# Designing a nanobody against ribosomal protein bS20

Our target is small ribosomal subunit protein bS20 from Spirochaetota.

Target sequence: MEGDLASKNLSAEKRHRQSERRRIHNKSVKSALRTCVKKLVNAVHEKDKTAAETYMRELTKQFDTAARKGIIKLNTAARKKSRMQKLVNTLMA

Starting nanobody: QLQLVESGGGLVQAGGSMRLSCAASRNIEYLELGWHRQAPGKQRELVAKIILDFPGYADSVKGRFTISRDNTKNTVYLQMNSLKVEDTAVYYCAALIMATGESYWGQGTQVTVSS

The two are predicted to dock like this:
């Protein structure tokens, strides 16, 4: 049991460092999600069906993983995947 | 048959802003929509395009121009900010049915940017 003041200060600092690392990681994951959206959008604009299908699968995996880890909300991931699939479908028609 | 009618062009000073509109005769929701321009003595070039709510831009206009659409009004827009003399051209609205490759074009609207 960390009962003295010095031990509580060290425990508080450790919690702060862990919280900060989590914040930075979540920001990095959200940036990666934006990147995979950009890749898919570009593939559709370039009319590259093979790249679009590949990037749609990767986007789905990354958004599902981020939602499972609580980095984004389940509804947010579902809406984005649906919008991106709709975009891919305009190309695949 | 799809008809496109551009409007909003005219004369503007460099550094100024202008918004172009393109009214379509029917539903545009699943079309690729775009703005192209042709300056005197030059080939027509893509300026901006949009598929659903996902735009793409030519490098020369990134950060200055914004394409958008209102599906309820069957209208696509081009907001042009920080205009340069080099932006002087006839601007054409275009629509593409991506599945068939069919394309449709408006008659164009003149944009003139004075120094």
């Amino acid at each position: 049991m960390e009962g003295d003041l010095a031990s509580k200060n060290l425990s508080a600092e450790k919690r702060h460092r862990q919280s900060e690392r989590r914040r930075i990681h979540n920001k990095s994951v959200k940036s990666a999600l934006r990147t995979c959206v950009k890749k898919l959008v570009n593939a559709v604009h370039e009319k590259d069906k093979t790249a679009a299908e590949t990037y749609m699968r990767e986007l789905t995996k990354q958004f599902d993983t981020a939602a499972r880890k609580g980095i984004i909300k389940l509804n947010t991931a579902a809406r984005k995947k649906s919008r991106m699939q709709k975009l891919v479908n305009t190309l695949m028609a | 048959q799809l008809q496109l009618v551009e409007s909003g062009g005219g004369l503007v000073q460099a550094g100024g802003s202008m918004r172009l509109s393109c009214a379509a005769s029917r539903n545009i929701e699943y079309l690729e929509l775009g703005w192209h321009r042709q300056a005197p003595g030059k080939q027509r070039e893509l300026v901006a395009k949009i598929i659903l709510d996902f735009p793409g831009y030519a490098d020369s206009v990134k950060g200055r121009f914004t394409i958008s659409r209102d599906n309820t009004k069957n209208t696509v827009y081009l907001q042009m900010n920080s205009l340069k003399v080099e932006d002087t051209a006839v601007y054409y609205c275009a629509a593409l049915i991506m599945a068939t490759g069919e394309s449709y074009w408006g008659q164009g609207t003149q944009v003139t940017v004075s120094s």

Every structure and outcome here is a computational prediction, and none has been tested experimentally.

## The CDR2 loop and CDR3 position 96

We begin with Phe54→Leu in the binder's CDR2, numbering each chain sequentially. Phe54 rests against the target's Val41, Met84 and Leu87, and its backbone hydrogen-bonds to target His45. Under this substitution, the interface is predicted to become much weaker, so the starting design remains our parent, the design we build on. The variant has no reliable placement on the target, suggesting that leucine cannot cover this hydrophobic patch as an aromatic ring does.

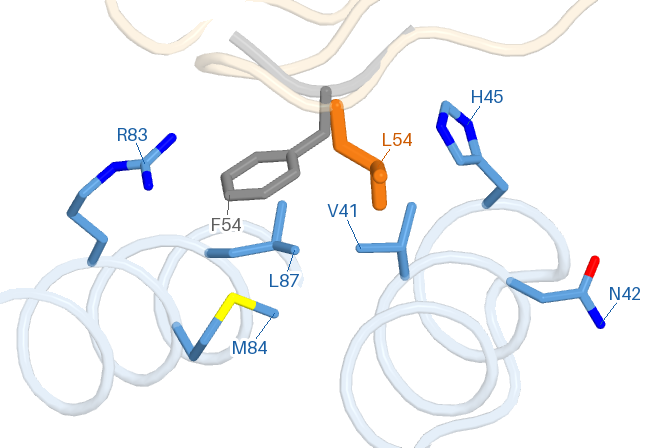
Phe54→Leu overlaid on the parent's pose, with the old side chain gray, the new one orange, and target residues, including Val41, Met84 and Leu87, blue. In every panel, a dashed line is a polar contact in that particular model; only those that persist from model to model count as bonds in the text.

Next door, Asp53→Arg replaces an acid that forms a salt bridge with target Arg83. We try it, and modelled binding drops sharply. No convincing complex emerges, probably because an attraction has become a repulsion between arginines.

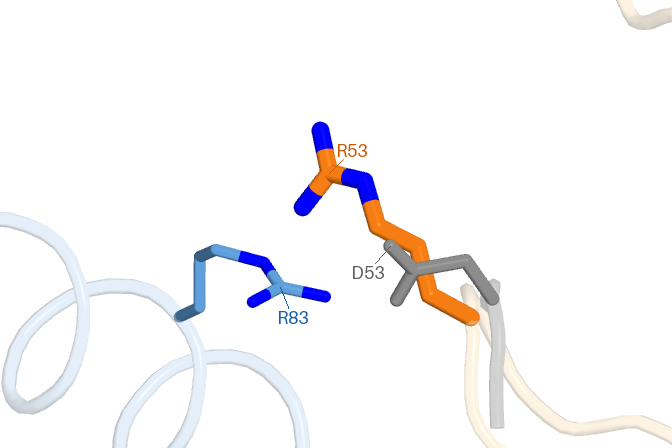
Asp53→Arg overlaid on the parent's pose, beside target Arg83.

Now take Lys49→Asn. This CDR2 lysine lies against target His45 and hydrogen-bonds to its backbone, while sitting near the like charge of target Lys47. Predicted affinity turns out far lower. The binding mode is unresolved; asparagine may be too short to reach that backbone.

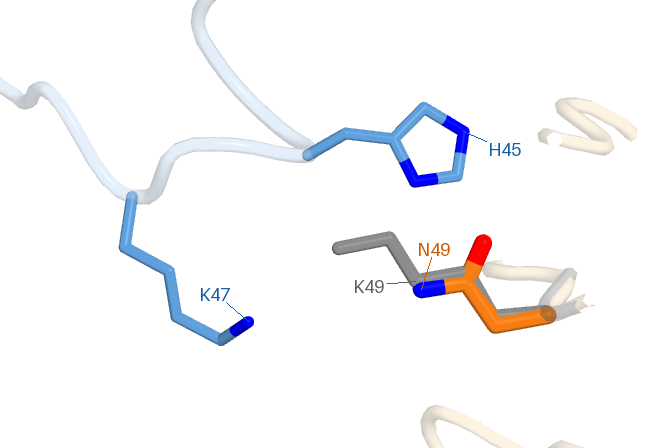
Lys49→Asn overlaid on the parent's pose, with target His45 and Lys47.

In CDR3, Leu96 leans on target Lys47. If we introduce Leu96→Asp, what we see is much looser predicted binding. An acid might have paired with the lysine, but no dependable pose appears. Perhaps this position needs nonpolar contact with the lysine's hydrocarbon stem.

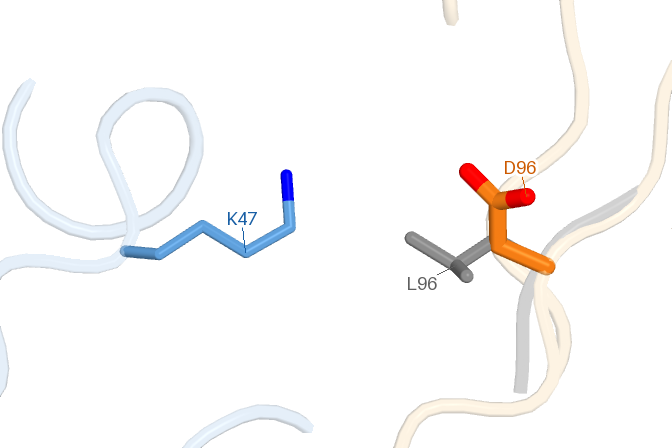
Leu96→Asp overlaid on the parent's pose, beside target Lys47.

Lys49→Val returns us to the lysine that reaches target His45. Introduced into the binder, it gives a computed affinity that is badly compromised. Again the complex is poorly defined. Valine's side chain cannot donate a hydrogen bond, and that loss likely outweighs any relief of charge repulsion.

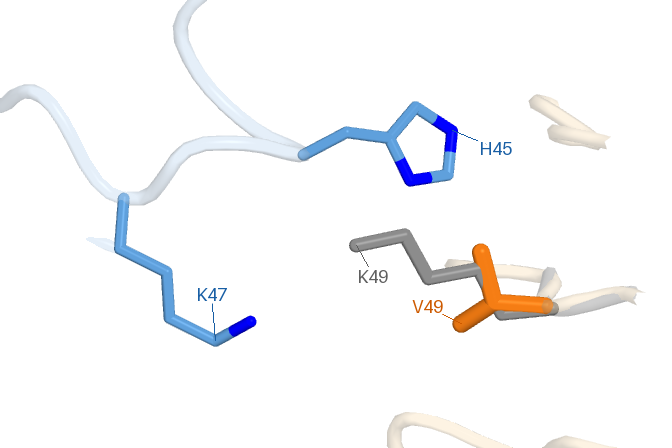
Lys49→Val overlaid on the parent's pose, with target His45 and Lys47.

## CDR1 and CDR2 along the target helices

Still working from the starting design, we make Gly56→Tyr, where the binder only grazes target His45. The modelled interface becomes stronger, and this variant is our new parent. The tyrosine lies against target Val41 and His45 and hydrogen-bonds to target Asn42. Elsewhere, binder Glu29 gains a salt bridge to target Arg83, and binder Tyr30 gains contact with target Arg83 and Leu87. The ring plausibly fills space that glycine leaves empty.

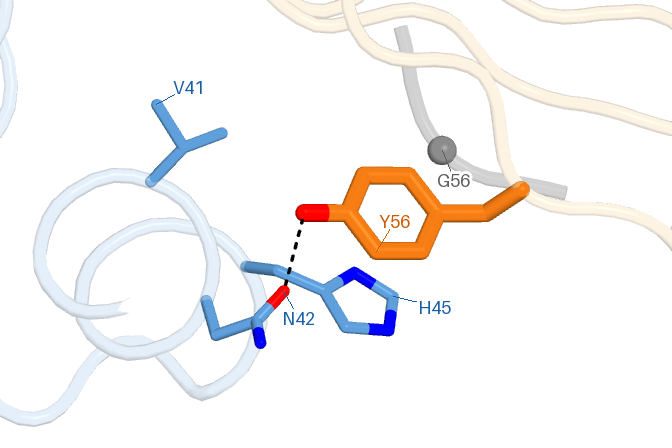
Gly56→Tyr with target Val41, Asn42 and His45.

The next round is Tyr30→Met/Ile51→Leu. Tyr30, in CDR1, touches target Arg83, Lys86 and Leu87, while Ile51, in CDR2, meets target Val41, Val44, His45 and Leu87. We try the pair, and predicted binding falls steeply. The binder finds no clear seat. Losing the ring or moving the side-chain branch could be responsible, and we cannot separate them.

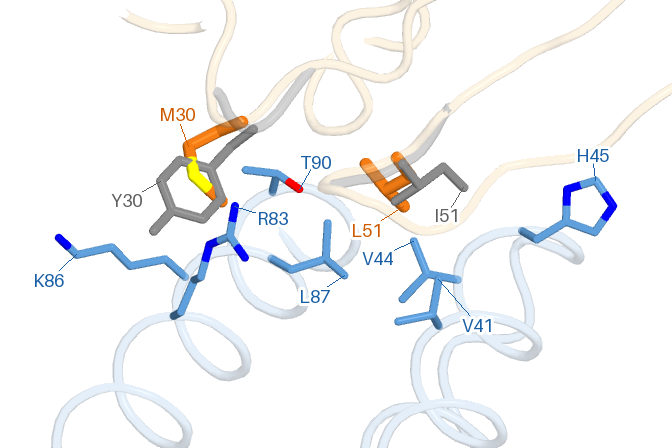
Tyr30→Met/Ile51→Leu overlaid on the parent's pose, with target residues including Val44, His45, Lys86 and Leu87.

Consider Glu32→His/Asp53→Glu. Both old residues form salt bridges, Glu32 in CDR1 with target Lys47 and Asp53 with target Arg83. Computed affinity turns out higher, and we carry both substitutions forward. His32 hydrogen-bonds to target Thr90, Glu53 keeps the bridge to target Arg83, and the pose shifts.

With that shift, binder Lys49 regains its hydrogen bond to the target's His45 backbone, and binder Ile51 and Leu52 pick up target Thr90 and Lys86, respectively. Binder Glu29 and Tyr30 let go of target Arg83, and Tyr30 also leaves target Lys86. CDR2 may now sit more snugly, though neither substitution can take the credit alone.

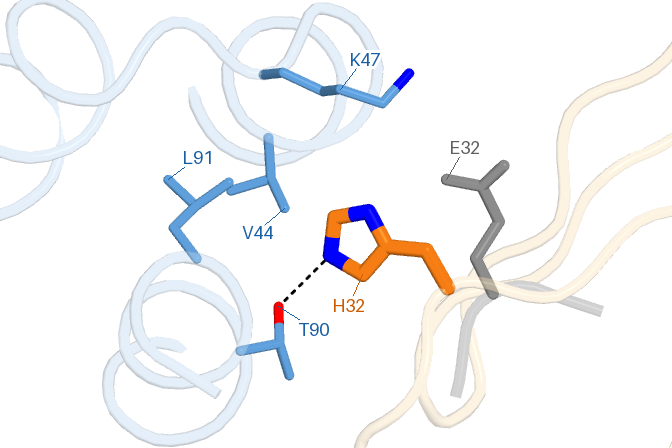
Glu32→His with target Val44, Lys47, Thr90 and Leu91.

Binder Ile51 now touches target Val44, His45, Leu87 and Thr90. If we introduce Ile51→Val, we see tighter predicted binding, and valine joins the parent. It gives up target Val44 and keeps the other neighbours, so the contacts alone do not explain the gain. A smaller side chain with the same beta branch may simply fit more easily.

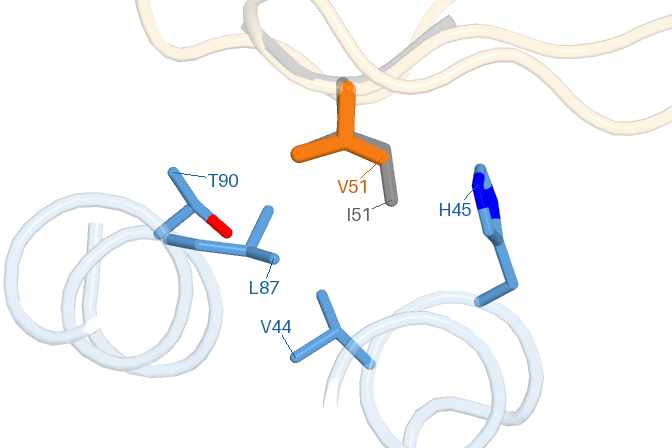
Ile51→Val with target Val44, His45, Leu87 and Thr90.

Ile28→Val makes the same trim in CDR1, at a residue with no lasting target contact. Expected affinity is essentially conserved, and we keep the parent. Valine makes no lasting contact either, which is presumably why little changes.

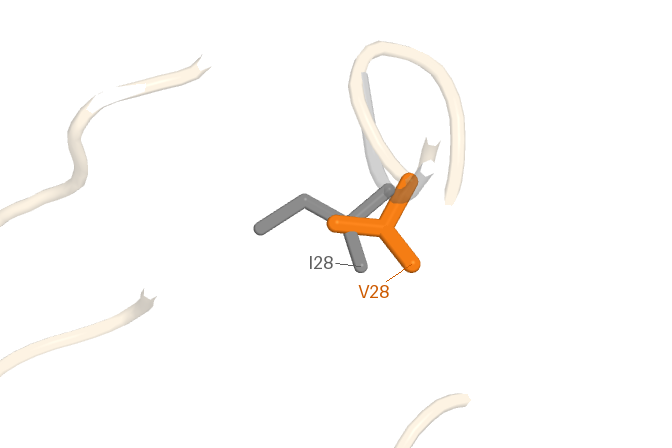
Ile28→Val, with no target residue near enough to draw.

## The aromatic patch and the target's C-terminal end

His32→Glu/Leu96→Glu changes the binder's hydrogen-bond partner for target Thr90 and its leucine against target Lys47. Under this pair, the predicted interface becomes far weaker. The binder adopts a different pose, with both glutamates bridging to target Lys80 and Arg83, and Glu96 also to target Arg79. The added acids may draw it toward this basic stretch. Notice that new salt bridges need not mean a better design.

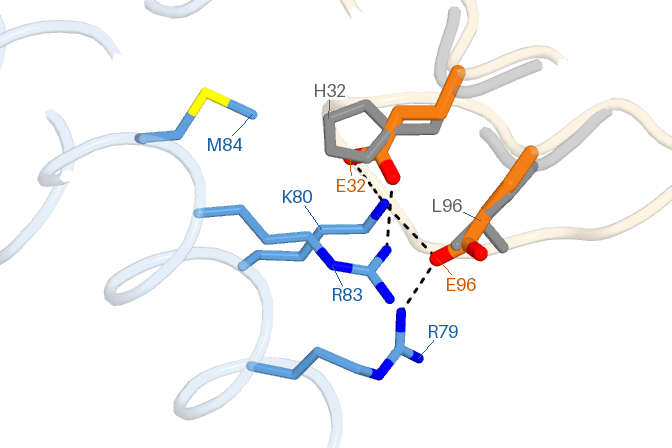
His32→Glu/Leu96→Glu with the parent overlaid on the new pose, near target Arg79, Lys80, Arg83 and Met84.

Phe54→Tyr adds a hydroxyl to the ring that covers target Val41, Met84 and Leu87. We try it, and modelled binding holds about steady, so the parent stays. Tyrosine keeps those contacts and the backbone hydrogen bond to target His45, while binder Glu29 and Tyr30 pick up target Lys86. Set beside the leucine result, this suggests that the ring is what matters.

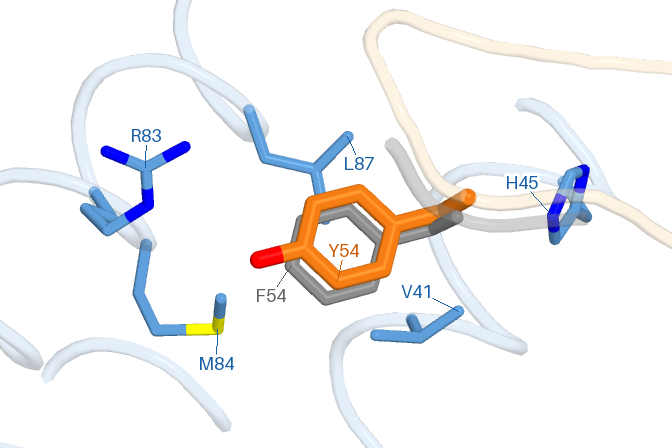
Phe54→Tyr with target Val41, His45, Arg83, Met84 and Leu87.

Ala99→Trp alters a CDR3 residue that nestles against the target's terminal Ala93, their backbones hydrogen-bonded. Predicted affinity turns out much lower. Tryptophan still touches target Ala93, but the backbone bond is gone, as is the one from binder Met98 to the same residue. The bulky ring probably pushes the main chains apart.

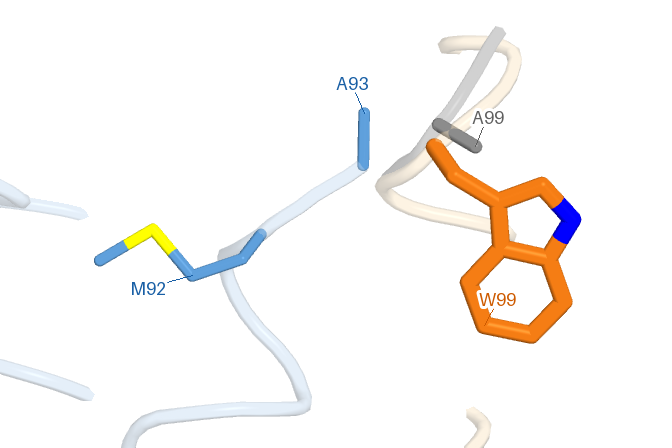
Ala99→Trp with target Met92 and Ala93.

## CDR2 between target His45 and Arg83

Binder Ile50 makes only glancing contact with target His45. If we introduce Ile50→Asn, we see far looser computed binding. There is no trustworthy pose, and so slight a contact cannot explain that. The isoleucine might instead support the shape of CDR2.

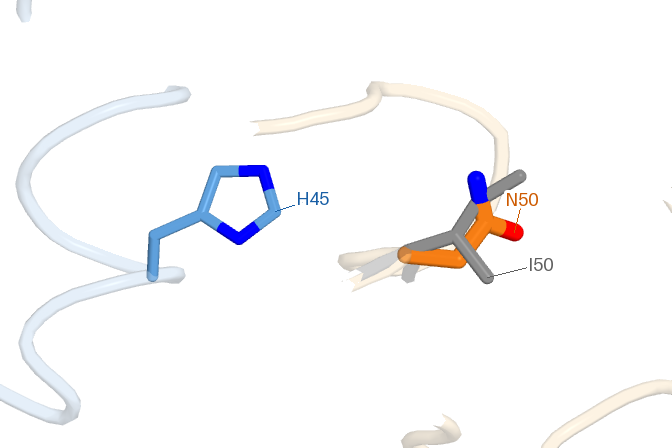
Ile50→Asn overlaid on the parent's pose, beside target His45.

Glu53→Arg reverses the charge that pairs with target Arg83. Introduced into the binder, it leaves predicted affinity severely compromised. No well-defined complex forms, echoing the earlier arginine here and again pointing to repulsion.

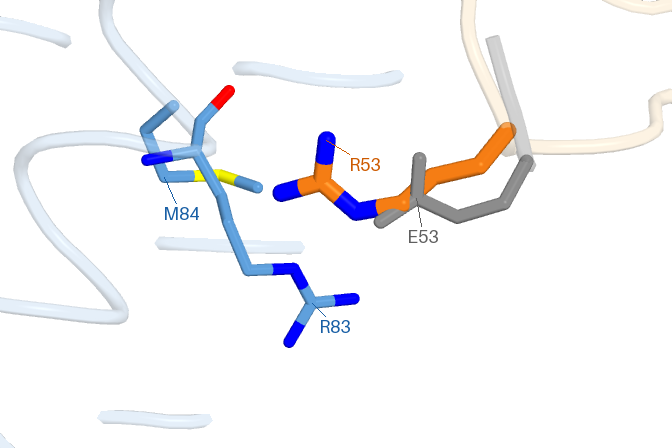
Glu53→Arg overlaid on the parent's pose, with target Arg83 and Met84.

Lys49→Thr/Ile50→Leu replaces both the lysine bonded to target His45 and the isoleucine that skims it. Under these substitutions, the modelled interface becomes much weaker. The binder's placement is uncertain. Losing the lysine's reach would fit the earlier rounds, although the leucine may contribute.

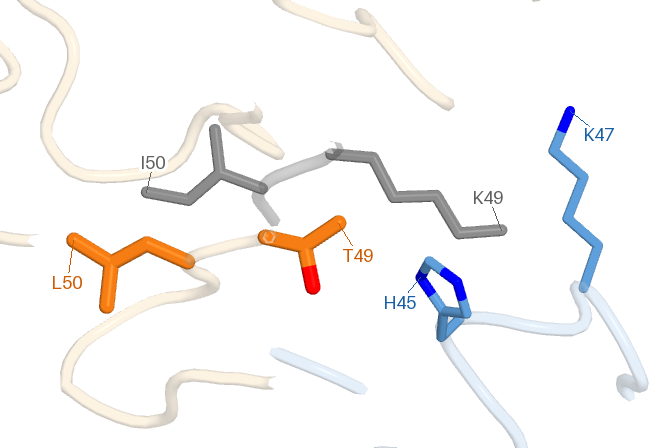
Lys49→Thr/Ile50→Leu with target His45 and Lys47.

With Leu52→Met, we change a side chain lying across target Lys86, Leu87 and Thr90. Predicted binding holds roughly level, and the parent is retained. Methionine keeps those neighbours and adds target Arg83, while binder Tyr30 reaches target Thr90. Apparently either hydrophobic residue serves, and the extra contacts bring no clear benefit.

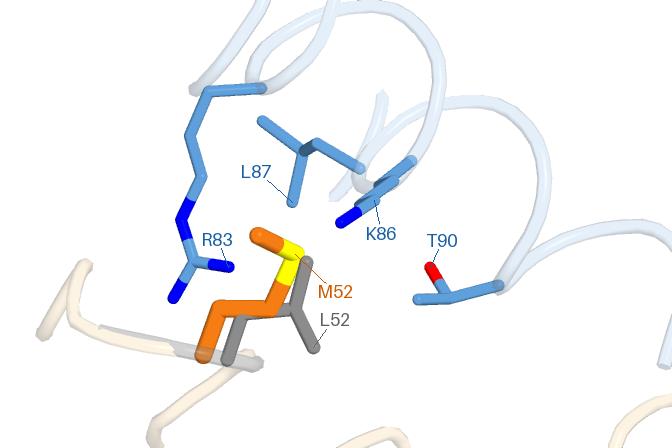
Leu52→Met with target Arg83, Lys86, Leu87 and Thr90.

Lys49→Ala/Glu53→Ala cuts back the side chains that engage the target's His45 backbone and Arg83. Computed affinity turns out far lower. No credible pose remains, plausibly because alanine can replace neither polar interaction, though we cannot apportion the loss.

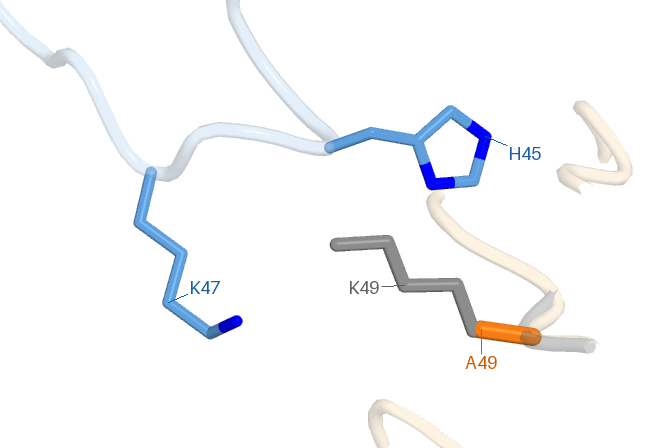
Lys49→Ala overlaid on the parent's pose, with target His45 and Lys47.

## The interface as a whole

Our best design carries Glu32→His/Ile51→Val/Asp53→Glu/Gly56→Tyr. It is predicted to bind far better than the starting nanobody, with moderate confidence in the modelled interface.

Final sequence: QLQLVESGGGLVQAGGSMRLSCAASRNIEYLHLGWHRQAPGKQRELVAKIVLEFPYYADSVKGRFTISRDNTKNTVYLQMNSLKVEDTAVYYCAALIMATGESYWGQGTQVTVSS

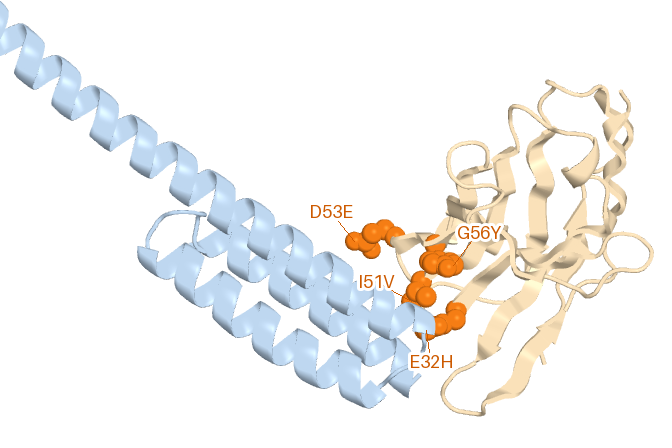
The final complex, with the target pale blue, the binder pale orange, and side chains that differ from the start as orange spheres.

So what does this target want? The predictions favor an interface carried mainly by the binder's CDR2. That means an aromatic ring at 54 over target Val41, Met84 and Leu87, lysine at 49 reaching the target's His45 backbone, and an acid at 53 facing target Arg83. Around these, they favor valine at 51, leucine or methionine at 52, and tyrosine at 56 against target His45. Histidine at 32, bonded to target Thr90, belongs to the best design, although its gain comes only as a pair with binder Glu53. In CDR3, they favor leucine at 96 against target Lys47 and a small residue at 99, letting the backbone pair with target Ala93.

The predictions argue against arginine at binder position 53, shorter side chains at 49, leucine at 54, acids at 96 and bulk at 99. They also disfavor asparagine at 50, even though that position hardly meets the target.